Substitutions in a minibinder against a class E sortase

The target, a class E sortase from Actinomycetota (possibly a single domain of it): MRARAEAGEPLGRVRMPTIGVSTVFVEGTDTDSLRSGPGHYPGTPLPGARGTVAIAGHRTTYGAPFRKLDRLRRGHRVQVETSYGRFTYTVERIQIVAPTALWVTRRVGHDRLVLTACHPLYSAAQRIVVFARLTGSKPR

The starting design, an 82-residue minibinder: NLTEAERAFIFTGQEEGLIERLDHLIKKMKKVNKKEVKKYVKELKKEGMKDIMLKVVNDMLKEAKDKKAREFLEEILKEVKK

The binder's first helix lies along the target, passing Tyr41, Leu102 and Arg127 near its start and the loop from His58 to Tyr62 further on. Its third helix meets the target's Thr31 and Arg35. Every structure and outcome here comes from computational prediction, scored at the interface, and none is measured. Each candidate is compared with the baseline, the best design up to that point. Substituted residues are always the binder's, and the residues they contact are the target's.

What does Phe9→Tyr/Glu16→Asp do? Phe9 sits among the target's Tyr41, Pro99, Ala101, Val104, Thr116 and Arg127, while Glu16 rests against His58 and Cys118.

Prediction: The candidate is inferior by the score, and its placement on the target is uncertain. A hydroxyl may fit poorly in the largely nonpolar pocket around position 9, or the shorter Asp may draw its charge into an awkward spot.

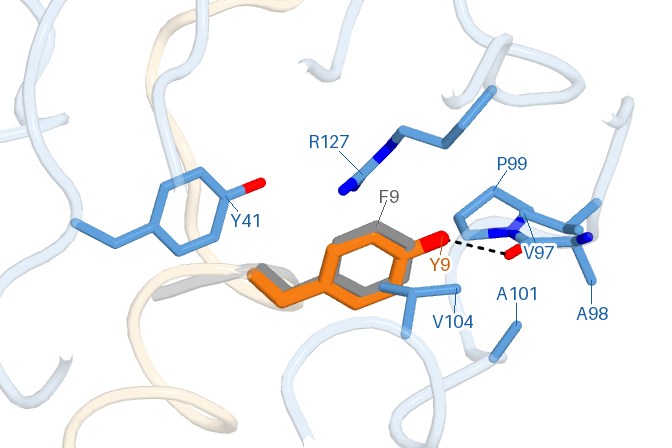
Phe9→Tyr near the target's Tyr41, Pro99, Val104 and Arg127, with the old side chain gray, the new one orange and target residues blue. These views use one predicted model apiece and draw its polar contacts as dashes; the discussion ignores those that don't recur across predictions.

How does Leu2→Thr/Ala5→Leu fare? Leu2, in the loop before the first helix, only grazes Leu102. Ala5 lies against Thr105.

Prediction: It is expected to hurt badly, and no reliable binding arrangement emerges. Leucine may be too bulky where alanine sits close to the target, although the change at position 2 could also contribute.

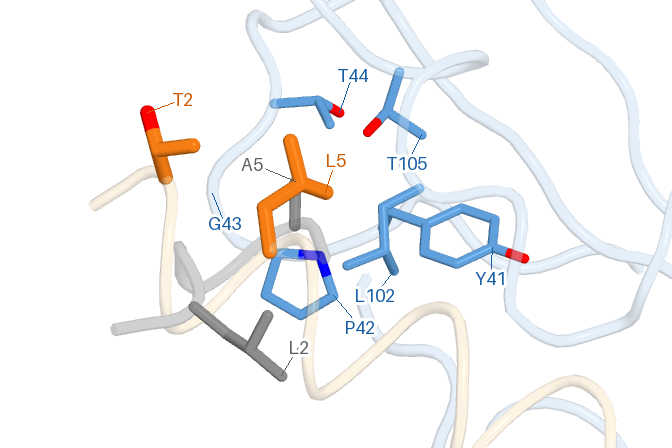
Leu2→Thr/Ala5→Leu with the target's Gly43, Thr44, Leu102 and Thr105.

What about Leu2→Phe/Ala8→Leu? Leu2 has just its light contact with Leu102, and the methyl group of Ala8, in the first helix, meets Tyr41.

Prediction: Predicted affinity falls, and the complex cannot be modelled with confidence. Both side chains grow, and one plausible reading is that Tyr41 leaves too little room for leucine at position 8.

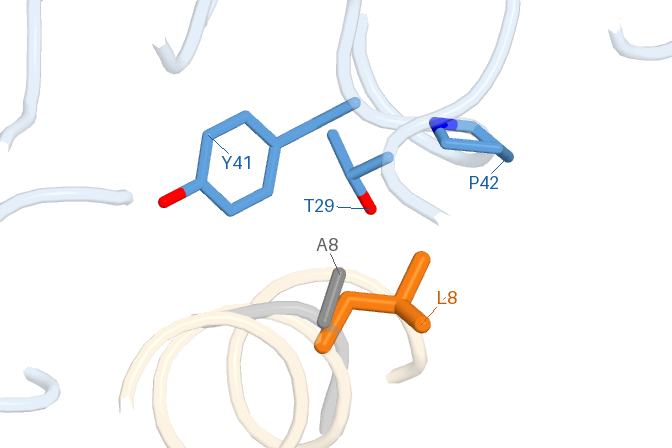
Ala8→Leu beside the target's Thr29, Tyr41 and Pro42.

What follows from Glu4→Pro/Phe9→Gln? Glu4 forms a salt bridge with the target's Arg4 and lies against Pro42 and Gly43. Phe9 occupies the pocket between Tyr41 and Val104.

Prediction: The pair is predicted to be deleterious, with no dependable pose. Proline cannot form the salt bridge, and glutamine puts a polar amide in place of an aromatic ring, so either could be responsible.

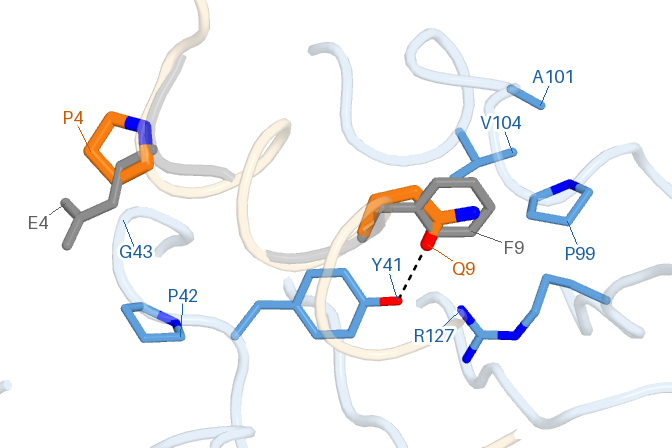
Glu4→Pro/Phe9→Gln with the target's Tyr41, Pro42, Gly43, Val104 and Arg127.

What is the effect of Gly17→Phe/His24→Glu? Gly17 comes just within reach of Cys118 and Ala124, and His24, later in the same helix, leans on Tyr122.

Prediction: This candidate is inferior by the score. Phe17 meets Ala124, but Glu24 makes no lasting contact. The binder's Phe11 and Glu15 gain packing on Asp30 and Thr31 respectively, while Glu6 loses its salt bridge to Arg106 and Thr12 its hydrogen bonds to Thr29. Such distant changes suggest that the helix shifts, perhaps to accommodate the ring.

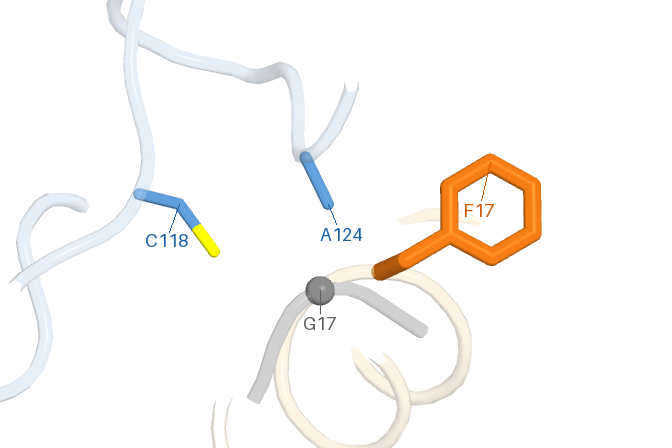
Gly17→Phe next to the target's Cys118 and Ala124.

How does Glu4→Arg/Lys55→Leu compare? Glu4 pairs with the target's Arg4, and Lys55, in the third helix, hydrogen-bonds to Thr31.

Prediction: The substitutions are expected to hurt, and the binder's position is left in doubt. The charge reversal would set arginine against arginine, and leucine's side chain cannot hydrogen-bond, so the loss of either polar interaction may explain it.

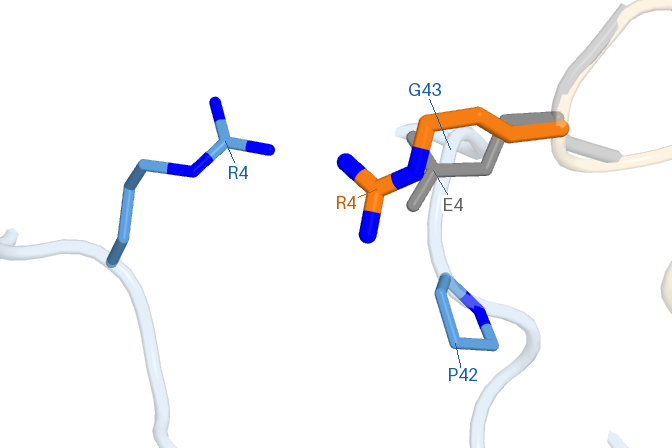
Glu4→Arg in the binder, with the target's Arg4, Pro42 and Gly43.

What happens with Glu16→Tyr/Glu63→Arg? Glu16 contacts His58 and Cys118, and Glu63, in the third helix, lies against Arg35.

Prediction: Predicted affinity is about unchanged, so the starting design remains the baseline. Tyr16 keeps both contacts and adds Leu34. Arg63 forms a salt bridge with Asp32 but also sits against the like-charged Arg35. Gains and costs may cancel.

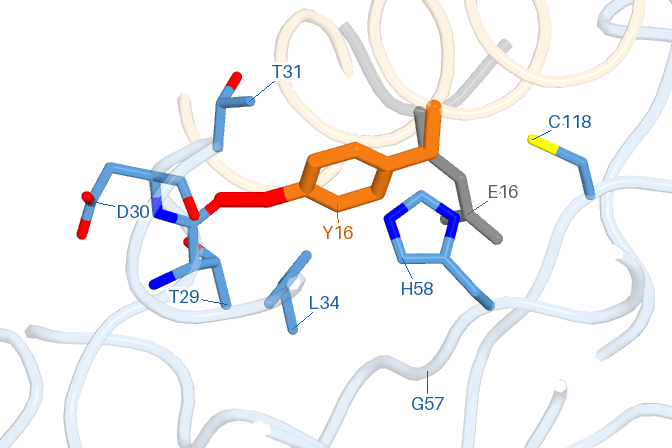
Glu16→Tyr among the target's Leu34, Gly57, His58 and Cys118.

What comes of Glu6→Leu/Glu15→Pro? Glu6 lies on Leu102 and forms a salt bridge with Arg106. Glu15 hydrogen-bonds to Thr31, including its backbone.

Prediction: The pair is predicted to be strongly deleterious, and no trustworthy pose is found. Proline lacks the backbone NH that a mid-helix position needs and may distort the main binding helix. Leucine also forfeits the charge pairing with Arg106.

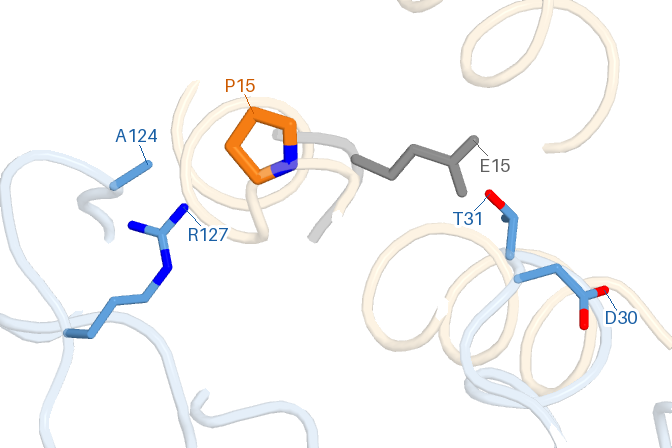
Glu15→Pro, overlaid on the baseline's pose, near the target's Asp30, Thr31, Ala124 and Arg127.

What does Gln14→Ile/Glu16→Met bring? Gln14 only brushes Arg127, while Glu16 holds its carboxylate beside His58 and Cys118.

Prediction: Predicted affinity rises sharply, and this candidate becomes the baseline. Met16 lies against Leu34, Gly57 and His58, whereas Ile14 merely skims Ala124 and Arg127. The binder's Ile19 gains packing on Thr31 and Glu20 on His58, though Glu15 loses a hydrogen bond to Thr31. A flexible nonpolar chain probably suits the recess by Leu34 better than a charge, but the two substitutions are not tested separately.

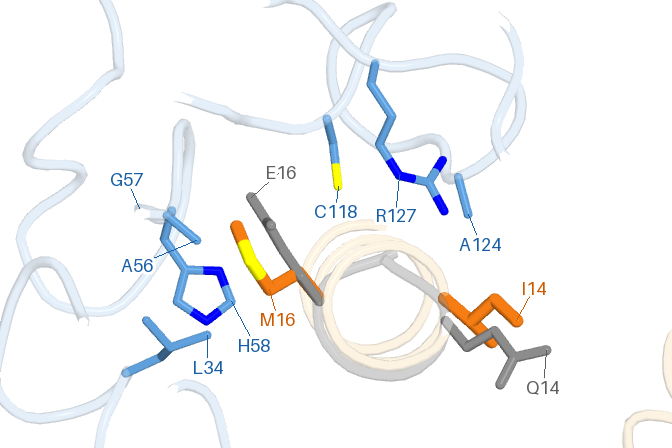
Gln14→Ile/Glu16→Met with the target's Leu34, Gly57, His58, Ala124 and Arg127.

How does Ala8→Phe/Phe9→Ser perform? Both old residues touch Tyr41, and Phe9 also reaches into the pocket lined by Pro99, Ala101 and Val104.

Prediction: It is far inferior by the score. Phe8 meets Pro42 instead of Tyr41. Ser9 still touches Tyr41 and hydrogen-bonds to Arg127, but the rest of the pocket is vacated. The binder's Thr12 also loses its bond to the Thr29 backbone. Apparently, neither new polar bonds nor a ring one position earlier can replace the buried phenylalanine.

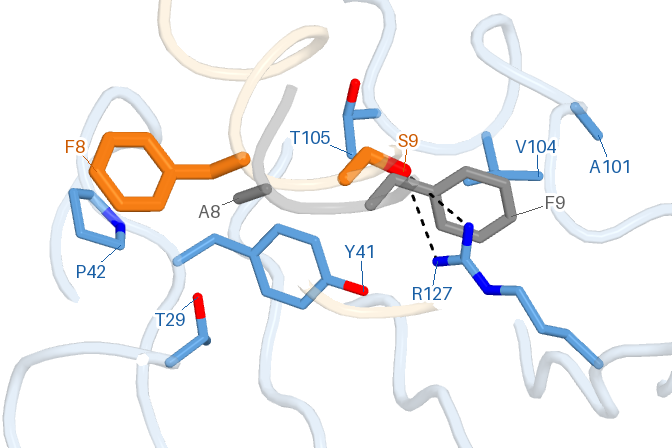
Ala8→Phe/Phe9→Ser with the target's Tyr41, Pro42, Ala101, Val104 and Arg127.

What about Ile19→Phe/Arg21→Val? Ile19 nestles among Thr31, His58, Thr61 and Tyr62, and Arg21 has only a glancing contact with Tyr122.

Prediction: These substitutions are expected to hurt considerably. Phe19 keeps its neighbours except Thr61, Val21 meets Ser123, and the binder's Met16 loses Leu34. The larger ring may ease the helix out of its seat, and valine is a poor helix former, but the contacts only partly explain so large a drop.

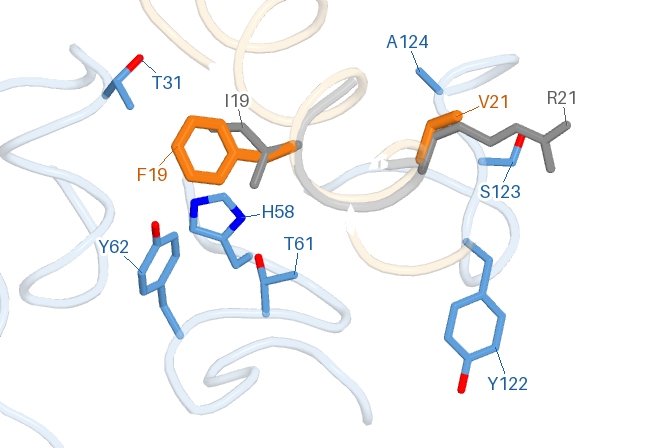
Ile19→Phe/Arg21→Val with the target's Thr31, His58, Thr61, Tyr62, Tyr122 and Ser123.

What results from Ala5→Pro/Thr12→Asp? Ala5, near the start of the first helix, touches Thr105. Thr12 rests on Thr29 and hydrogen-bonds to both its side chain and its backbone.

Prediction: The pair is predicted to be beneficial, and it is carried forward as the baseline. Pro5 adds Gly43 and Thr44 to the Thr105 contact, and Asp12 retains the side-chain bond to Thr29. Elsewhere in the binder, Phe9 gains a backbone hydrogen bond to Arg127, Glu15 regains its bond to Thr31, and Met16 reaches Ala56, while Glu4 loses Gly43. Proline is usually tolerated in a helix's first turn, and the helix may now sit more snugly overall.

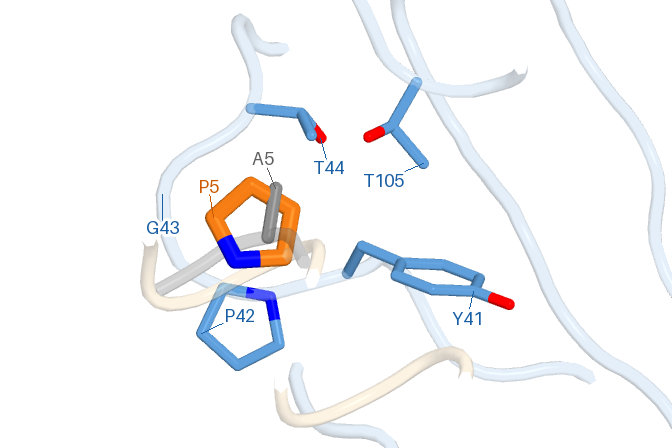
Ala5→Pro beside the target's Gly43, Thr44 and Thr105.

What is the outcome of Glu15→Gln/Arg21→Lys? Glu15 hydrogen-bonds to Thr31, and Arg21 lies at the fringe of Tyr122.

Prediction: The candidate is about level with the baseline by the score, and is not adopted. Gln15 only grazes Thr31, Lys21 stays marginal, and the binder's Glu20 loses a bond to the Thr60 backbone. The hydrogen bond from position 15 therefore seems dispensable.

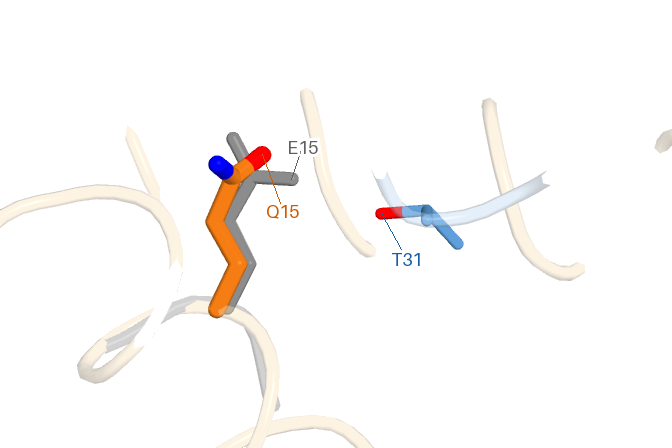
Glu15→Gln next to the target's Thr31.

How does Ala8→Asn/Ile14→Leu fare? Ala8 sits against Tyr41, while Ile14 makes faint contact with Ala124 and Arg127.

Prediction: The pair is predicted to be neutral, and the baseline stands. Both new residues keep the contacts of the old ones. Position 8 appears to accept a modest polar side chain, and position 14 is probably too peripheral to distinguish the two isomers.

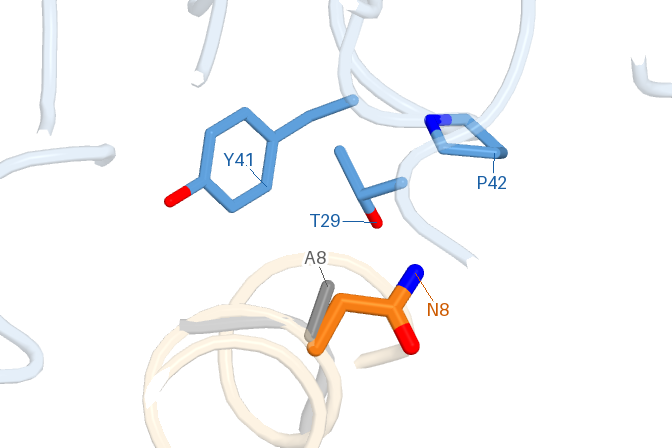
Ala8→Asn near the target's Thr29, Tyr41 and Pro42.

What does Pro5→Ala/Arg21→Lys do? Pro5 lies against Gly43, Thr44 and Thr105, and Arg21 just reaches Tyr122.

Prediction: Predicted affinity holds roughly steady, and the baseline is kept. Ala5 touches only Thr105, and Lys21 remains peripheral. The binder's Glu4 recovers Gly43, while Glu20 again loses its bond to the Thr60 backbone. Since proline can be removed at little cost, Asp12 may account for more of their joint gain, though Lys21 complicates the comparison.

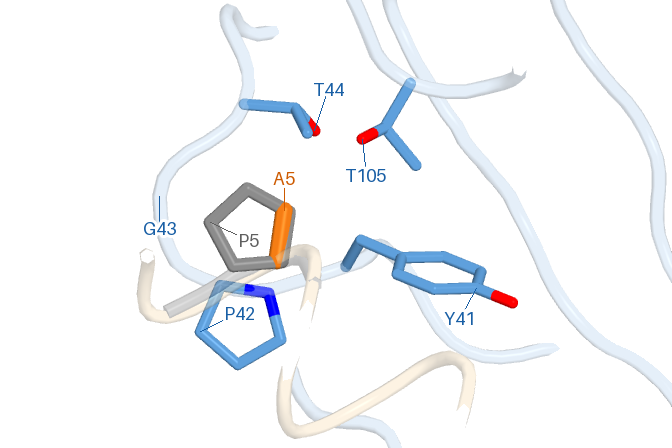
Pro5→Ala with the target's Gly43, Thr44 and Thr105.

What happens with Glu4→Asn/Glu20→Val? Glu4 pairs with the target's Arg4 and touches Pro42. Glu20 hydrogen-bonds to His58 and Thr60 and to the backbone of Arg59 and Thr60.

Prediction: Predicted affinity falls steeply. Asn4 loses the salt bridge and hardly reaches Pro42, and Val20 touches only Tyr122. The binder's Phe9 and Ile10 lose their backbone bonds to Arg127, although Gly13 gains one. Valine cannot replace a carboxylate's hydrogen bonds to the loop, which is a likely cause, but the missing salt bridge may share the blame.

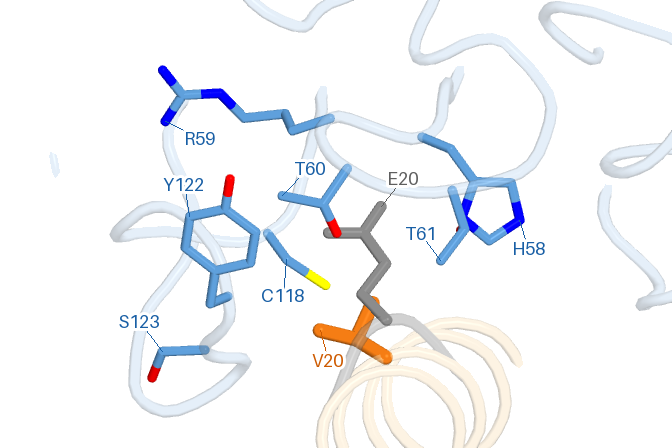
Glu20→Val with the target's His58, Arg59, Thr60 and Tyr122.

What is the effect of Met16→Leu/Lys27→Arg? Met16 fills the recess formed by Leu34, Ala56, Gly57 and His58. Lys27, late in the first helix, barely reaches Thr60.

Prediction: The pair is expected to make little difference and is not retained. Leu16 keeps Leu34 and His58, exchanging Ala56 and Gly57 for Cys118, while Arg27 has no persistent contact. The recess seems to accept either medium-sized aliphatic side chain.

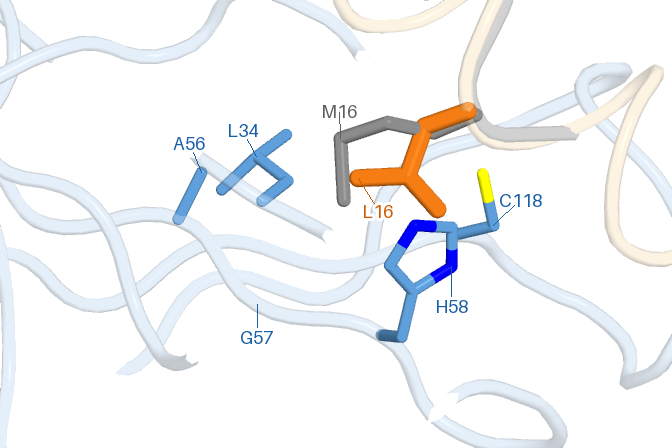
Met16→Leu among the target's Leu34, Ala56, Gly57, His58 and Cys118.

The best design overall carries Ala5→Pro/Thr12→Asp/Gln14→Ile/Glu16→Met. It is far superior to the starting design by the score, and its interface is predicted with confidence.

Its sequence: NLTEPERAFIFDGIEMGLIERLDHLIKKMKKVNKKEVKKYVKELKKEGMKDIMLKVVNDMLKEAKDKKAREFLEEILKEVKK

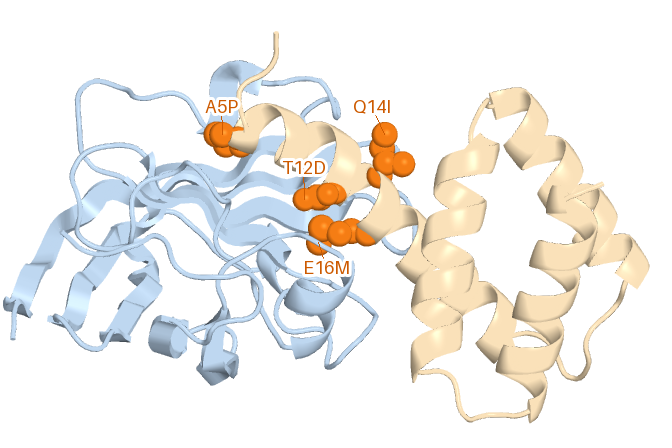
The whole final complex, with the target pale blue, the binder pale orange and the side chains that differ from the start as orange spheres.

What does this target want from a binder? Because substitutions come in pairs, each preference is an inference. The predictions favor an unbroken first helix with two nonpolar anchors: phenylalanine at position 9, in the pocket by the target's Tyr41 and Val104, and methionine or leucine at position 16, against Leu34 and His58. They favor Glu20 for hydrogen bonding to the target's His58–Thr60 loop, and Glu4 and probably Glu6 facing its Arg4 and Arg106. Asp12 beside Thr29 and Ile19 beside Tyr62 also appear worth keeping.

Compact residues seem to suit the binder's close approaches, with proline or alanine at position 5 and alanine or asparagine at position 8, while positions 14, 15, 21 and 27 tolerate conservative swaps. The predictions argue against large hydrophobic side chains at 5 and 8, phenylalanine at 17 or 19, polar replacements at 9, proline in mid-helix, and removing the carboxylates at 4 and 20.